# Reshaping a nanobody against a sigma factor region 4 domain

The target was an RNA polymerase sigma factor 70 region 4 type 2 domain-containing protein from Actinomycetes.

Target sequence: MDEPLLLAEEHRQVLDALARLTPRQREVLVLRYWSELTEAQIAEALGVSRGTVKSTASRALVTLEKLLEAAR

Starting nanobody, numbered sequentially along the chain: QVKLEESGGGSVQAGGSLRLSCAASGHTHSLYYMGWFRQVPGKEREGVARISVNSGRTWYADSVRDRFTISQDNAKNTVYLQMNSLKLEDTAIYYCTLENILSVVLGGNKRVWGQGTQVTVSS

Predicted structure:
């Protein structure tokens, strides 16, 4: 991977922002983007509805975008 | 279910310019990279340019630095590749790409590819 140092700094900022999410929000994003589970699979794993997974992921992403904008 | 729609390819004489466009749909946030790869038949795809939609930071392959510019229209989920001072070696199929930053950072590897658009540079 020949990524420039500036991309590495952005990745660090994303990790810092993830640490500021609620535990449930972070868990949903990790299951979705690292484990690559579908909304249905996440719902089953966490014992919640698919709608709850969807709304939790949506709020988490909005929060991440705001945190990353503030850090710039 | 992200989809990419490329346009702007074509034929041009060496020293000329072209502008490629790529519109993304099917997403609701800005946490992704968009960019361009190119492929000459019989060779591997190579990265050309990338932009972080969230931060606006850019990266360029050495072979195109100072000749190509990647930019974005935040309101339209569209990125552009302005290709100036085109050379014969720039002839290739150009593919728009998208990667979710969370997937990249967390170790997932899902890159979305456009259909490709031909750029032909003649002397």
């Amino acid at each position: 991977m020949d990524e420039p140092l500036l991309l590495a700094e952005e990745h660090r900022q994303v990790l810092d922002a993830l640490a500021r999410l609620t535990p449930r929000q972070r868990e949903v994003l990790v299951l979705r983007y690292w484990s690559e589970l579908t909304e249905a699979q996440i719902a089953e794993a966490l014992g919640v509805s698919r709608g709850t997974v969807k709304s939790t992921a949506s709020r988490a992403l909005v929060t991440l975008e705001k945190l990353l904008e503030a850090a710039r | 279910q992200v989809k990419l729609e490329e346009s702007g390819g074509g034929s041009v004489q060496a020293g000329g310019s072209l502008r490629l466009s790529c519109a993304a749909s099917g997403h609701t946030h800005s946490l992704y990279y968009m960019g361009w790869f190119r492929q000459v038949p019989g060779k591997e795809r190579e990265g050309v340019a990338r932009i972080s939609v969230n931060s606006g930071r850019t990266w360029y392959a050495d072979s195109v630095r100072d000749r190509f510019t990647i930019s974005q229209d935040n309101a339209k989920n569209t990125v552009y590749l302005q290709m100036n001072s085109l050379k014969l070696e720039d002839t290739a199929i150009y593919y728009c790409t998208l990667e979710n930053i969370l997937s990249v950072v967390l170790g997932g590897n899902k890159r979305v590819w456009g259909q490709g658009t031909q750029v032909t540079v003649s002397s």

Every structure and outcome here was computed from a model of the interface, and none was measured.

## L106->F

We began in the binder's CDR3, where L106 rested against target L18, V30 and W34 and made a backbone hydrogen bond to W34. With phenylalanine, predicted affinity rose, and this variant became the baseline. The hydrogen bond disappeared, but the ring reached all those residues plus target Y33, probably filling the hydrophobic patch more fully.

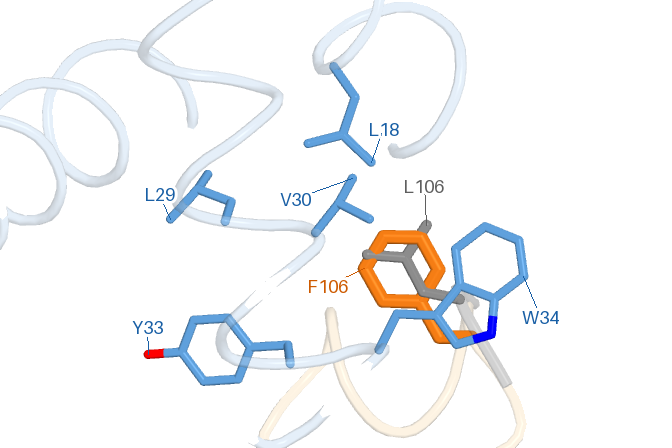
L106->F beside target L18, V30, Y33 and W34, with the old side chain gray, the new one orange and target residues blue. In every panel, a dashed line is a polar contact in that particular model; some don't hold up in repeat predictions, and the text doesn't count them.

## R57->K

Over in CDR2, binder R57 only grazed target E9 and E10. Lysine ranked about the same, so the baseline stood. It leaned on target L6 and preserved the positive charge, which may have been what counted near these glutamates.

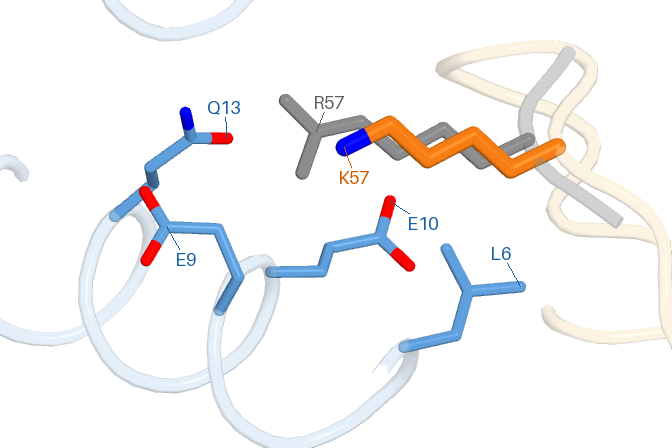
R57->K with target L6, E9, E10 and Q13.

## Y33->F/F106->L

The binder's own Y33, in CDR1, touched target E10 and hydrogen-bonded to H11, while binder F106 occupied the hydrophobic patch. Together, these replacements were predicted to diminish binding sharply. F33 met target L7 and E10 without the hydrogen bond, and L106 retained only V30. Undoing the earlier gain probably contributed, but the missing hydroxyl's share was unclear.

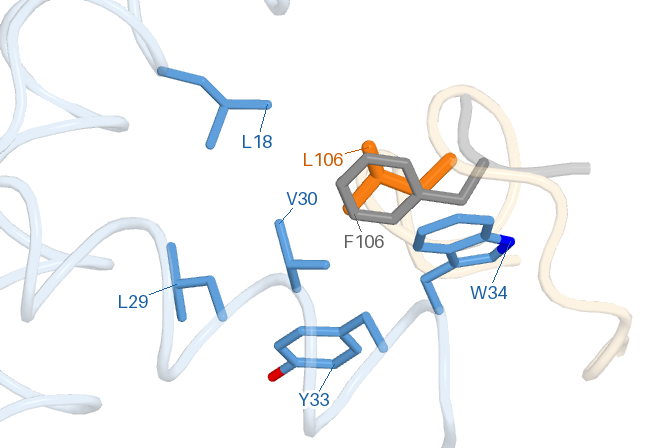
F106->L with target L18, V30, Y33 and W34.

## S55->E

Binder S55, in CDR2, lay at the fringe of target E10 and R72. Predicted affinity fell with glutamate. Although E55 contacted target R72 and formed a backbone hydrogen bond there, it brought a negative charge close to E10, and repulsion likely outweighed the gain.

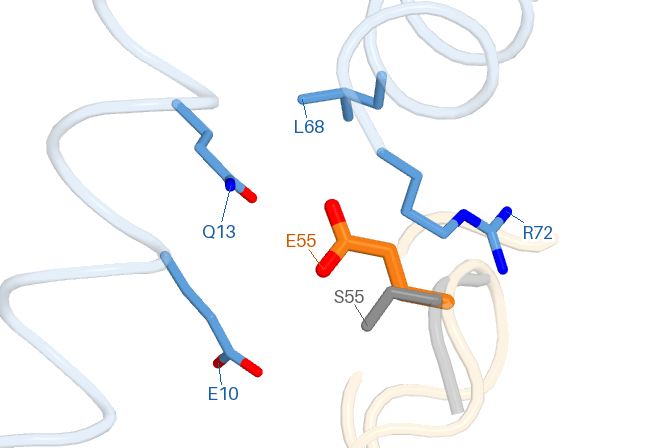
S55->E with target E10, Q13, L68 and R72.

## N54->Q/F106->Y

Here we had binder N54, with a backbone hydrogen bond to target R72, changing alongside F106 in its hydrophobic patch. The variant ranked worse. Q54 lost that bond, and Y106 kept target L18, V30 and W34 but lost Y33. Either loss could have been responsible.

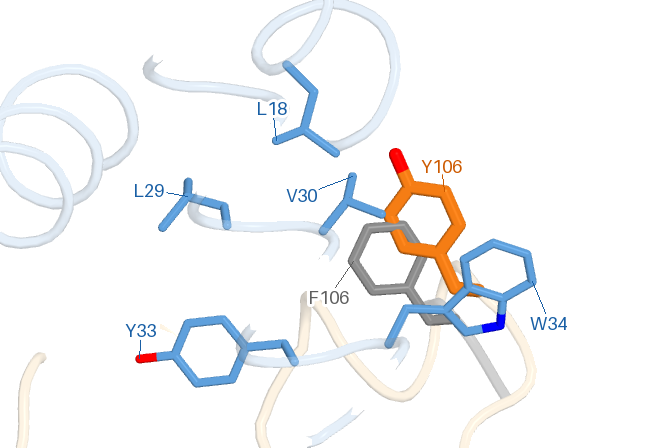
F106->Y with target L18, V30, Y33 and W34.

## H29->F/N100->D

In the binder, H29 of CDR1 brushed target Y33, L61 and E65, and N100 of CDR3 sat against target Y33. Predicted affinity was much lower for this pair. F29 found no lasting partner, D100 stayed against target Y33, and binder S30 lost its backbone hydrogen bond to target E65. CDR1 may have shifted, though neither replacement could be blamed alone.

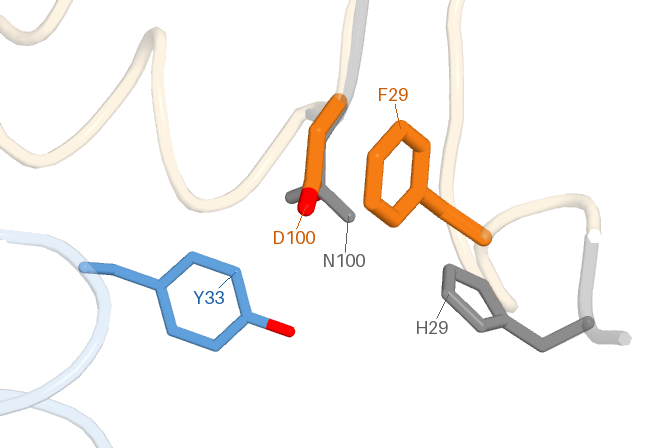
H29->F/N100->D near target Y33, with the old binder laid onto the new pose.

## Y33->D

We returned to binder Y33, which touched target E10 and hydrogen-bonded to H11. Aspartate was expected to reduce affinity. Both contacts gave way to a negative charge near E10, a likely penalty that a new salt bridge between binder R111 and target E3 did not offset.

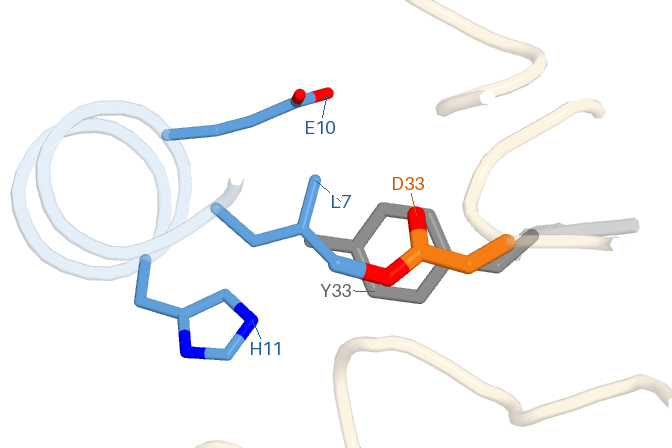
Y33->D with target L7, E10 and H11.

## G56->E/S103->R

Binder G56, in CDR2, had no regular partner, and S103, in CDR3, skimmed target Y33. Predicted affinity was essentially unchanged, and neither replacement was kept. Yet E56 formed a salt bridge with target R72, and R103 formed one with E36 while touching target Y33. R103 also approached the positive target R32, which perhaps cancelled the benefit.

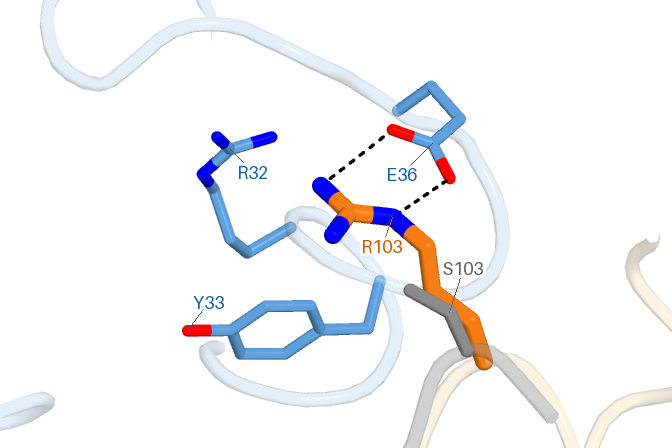
S103->R with target R32, Y33 and E36.

## L102->P

Binder L102, in CDR3, nestled among target L18, L29, Y33 and L64. With proline, predicted affinity fell steeply. The complex could not be modelled reliably, so we had no new contacts to read. Proline presumably lacked leucine's reach into this hydrophobic pocket and may also have bent the loop.

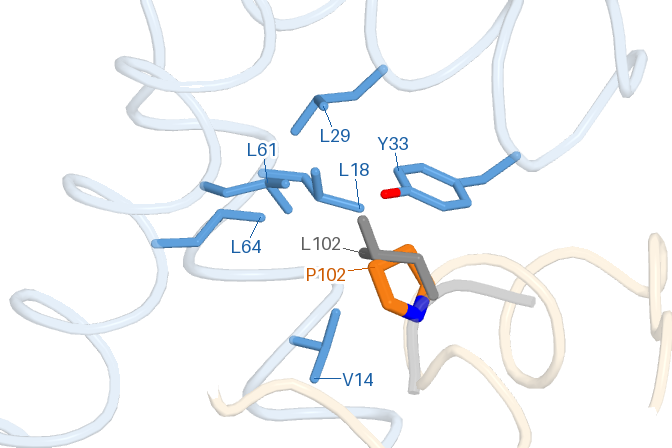
L102->P with target L18, L29, Y33 and L64.

## R50->I

Back in CDR2, binder R50 made only glancing contact with target L7. Isoleucine ranked worse. It merely grazed target E3, so direct contacts explained little, though losing a positive charge near E3 and E10 may have mattered.

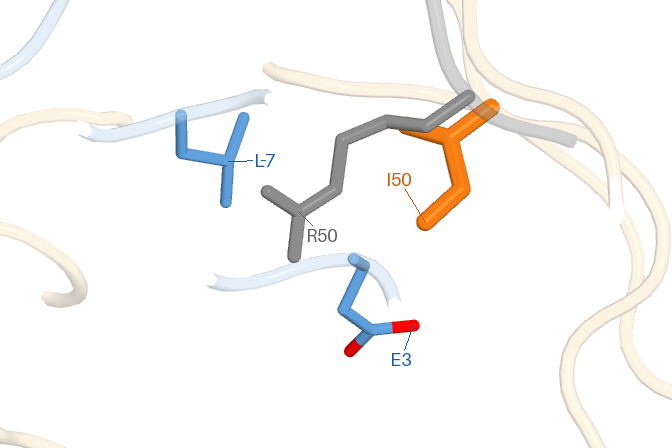
R50->I with target E3 and L7.

## V105->I

Binder V105, in CDR3, lay against target H11, V14 and L15. Isoleucine left predicted affinity about where it was, and valine stayed. I105 had the same partners, while neighboring F106 lost target L18 and V30 and binder N100 gained a hydrogen bond to target Y33. The extra bulk seemed simply to trade contacts.

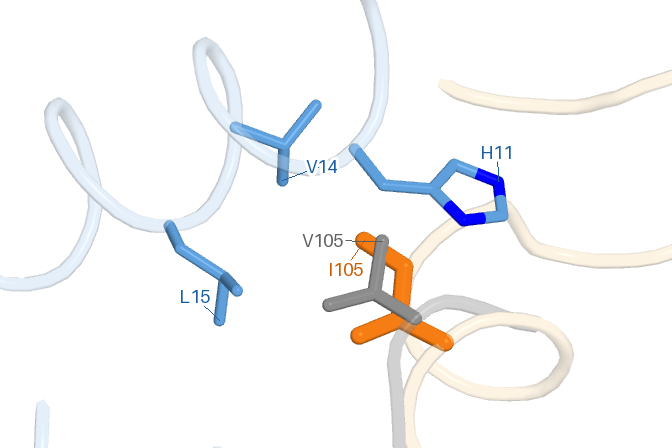
V105->I with target H11, V14 and L15.

## G56->D/L102->H

This variant changed the binder's unengaged G56 together with L102, which contacted target L18, L29, Y33 and L64. It ranked far worse, and no dependable arrangement of the complex emerged. A polar histidine plausibly suited that pocket poorly, although the aspartate could have contributed.

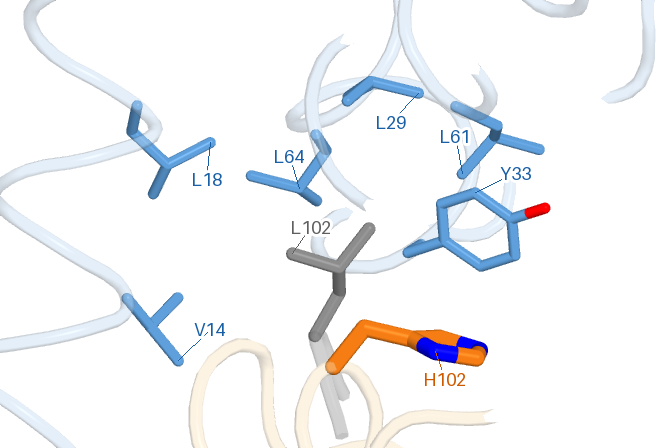
L102->H with target L18, L29, Y33 and L64.

## Y33->S/L102->G

Next came binder Y33, beside target E10 and H11, and L102 in its pocket. Shrinking both was expected to reduce affinity greatly. The binder's placement was again uncertain, probably because so much contact surface had been removed at once.

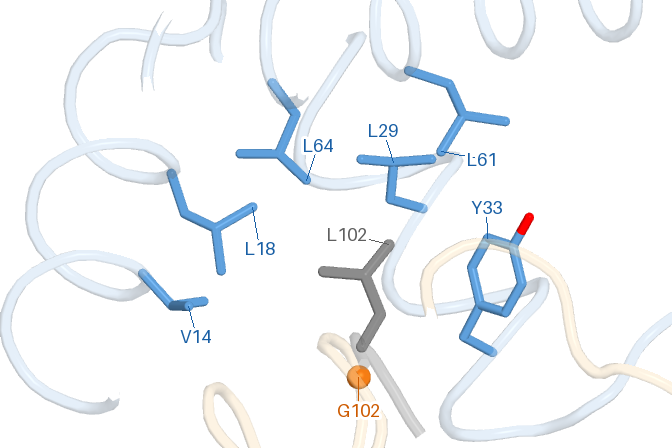
L102->G with target L18, L29, Y33 and L64.

## S52->N/S55->Q

In CDR2, binder S52 hydrogen-bonded to target E10, and S55 hovered near E10 and R72. The pair was predicted to boost binding and became the baseline. N52 gave up its hydrogen bond, but Q55 bonded to target Q13 and the backbone of L68, and rested against R72. Binder R50 also gained a salt bridge with target E10, and N54 a hydrogen bond to the backbone of E65. Glutamine plausibly offered glutamate's reach without its repulsion, though it was never tested alone.

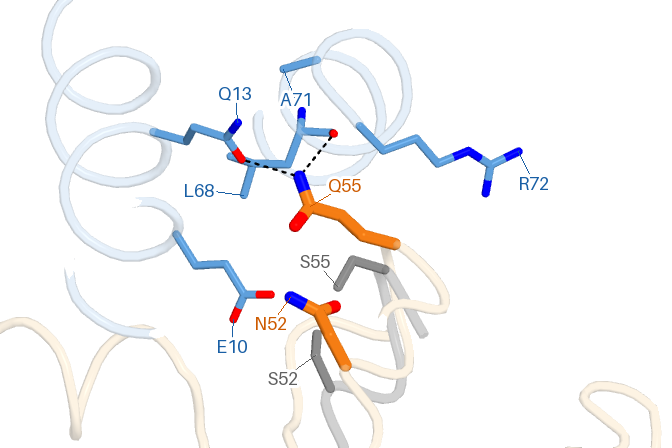
S52->N/S55->Q with target E10, Q13, L68 and R72.

## I101->R

Binder I101, in CDR3, scarcely met target V14. Arginine made no clear difference to the ranking and was set aside. It hydrogen-bonded to the backbone of target E10, but binder R50 lost its salt bridge there, apparently an even exchange.

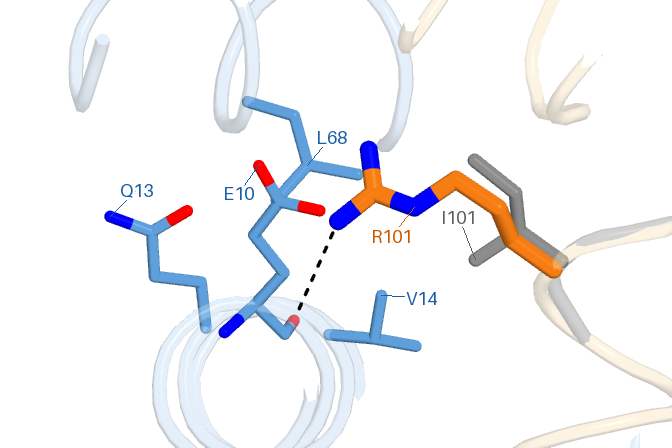
I101->R with target E10, Q13, V14 and L68.

## R57->S

In this baseline, binder R57 lay against target R72. Predicted affinity was lower with serine. S57 hydrogen-bonded to target E10, but binder R50 lost its contacts with L7 and E10, and N54 lost its bond to E65. Since lysine had been tolerated earlier, a long, positive side chain may have helped position CDR2.

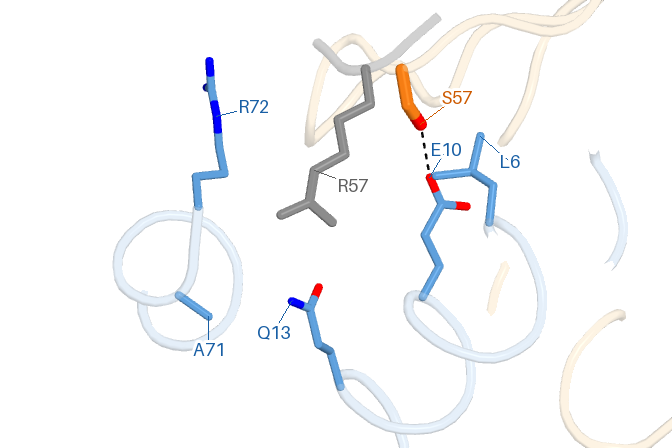
R57->S with target L6, E10, Q13 and R72.

## N52->S/L102->P

Binder N52 made slight contact with target E10, while L102 touched target L18, Y33 and L64. This variant ranked far worse. S52 recovered its hydrogen bond to E10, but P102 kept only target Y33. Proline was the likelier cause, having produced a large predicted loss by itself before.

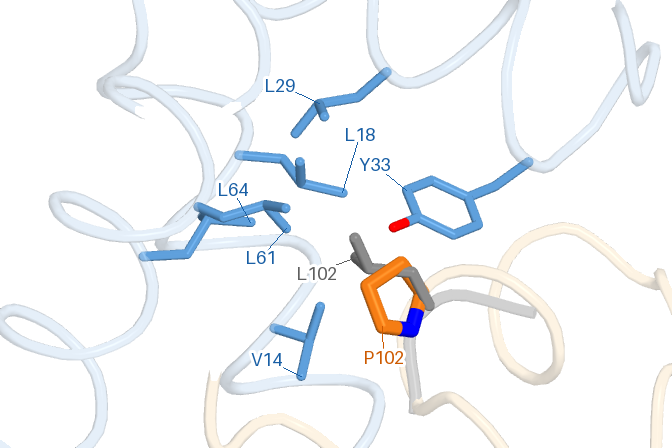
L102->P with target L18, Y33 and L64.

## S103->Y/V104->N

In CDR3, binder S103 and V104 only brushed target Y33 and H11, respectively. Replacing both was expected to enhance affinity, and both were carried forward. Y103 lay against target Y33 and E36, while N104 remained marginal. Binder L31 gained target L68, although L102 lost L18 and L64, and N100 lost target Y33. The added aromatic surface may have helped, but its effect was not isolated.

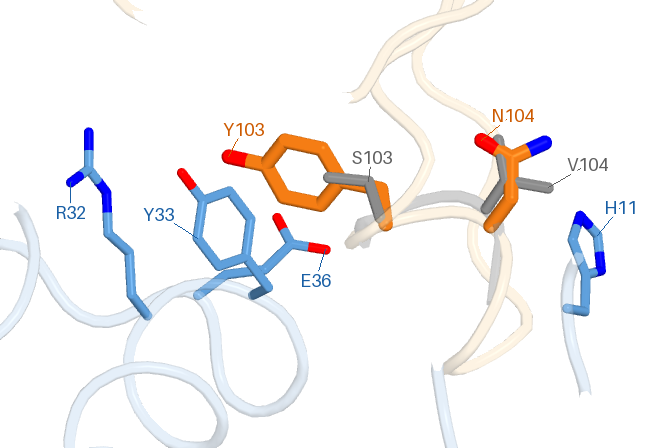
S103->Y/V104->N with target H11, R32, Y33 and E36.

## The resulting design and what the predictions favored

That variant was the best overall. It carried S52->N/S55->Q/S103->Y/V104->N/L106->F, ranked far better than the start and had a confidently modelled interface.

Final sequence: QVKLEESGGGSVQAGGSLRLSCAASGHTHSLYYMGWFRQVPGKEREGVARINVNQGRTWYADSVRDRFTISQDNAKNTVYLQMNSLKLEDTAIYYCTLENILYNVFGGNKRVWGQGTQVTVSS

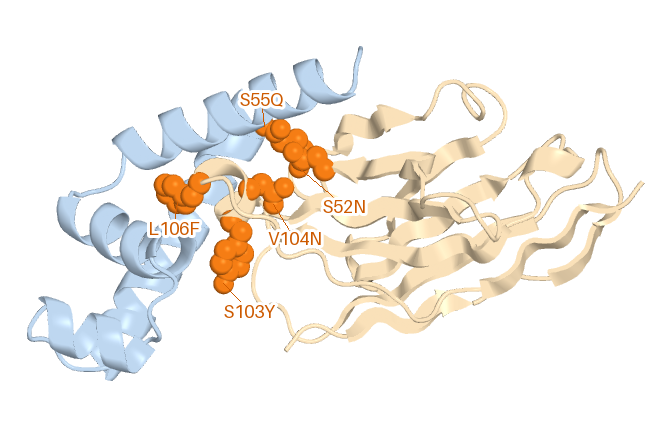
The final complex, with the target pale blue, the binder pale orange and side chains that differ from the start as orange spheres.

So what did this target want? The predictions favored a hydrophobic CDR3: phenylalanine at binder 106 against target L18, V30, Y33 and W34, valine or isoleucine at 105, and leucine at 102, even though its contacts eventually thinned. Tyrosine at binder 103, beside target Y33 and E36, was favored as part of a pair.

Around target E3, E10 and Q13, they favored polar and positive partners: tyrosine at binder 33, arginine at 50, a long basic residue at 57, and glutamine at 55 together with asparagine at 52. Binder S30 and N54 supplied hydrogen bonds to target E65.

The predictions argued against acidic residues at binder 33 or 55, near target E10, against removing the positive charge at 50 or 57, and above all against proline at 102, where every variant that gave up leucine ranked far worse.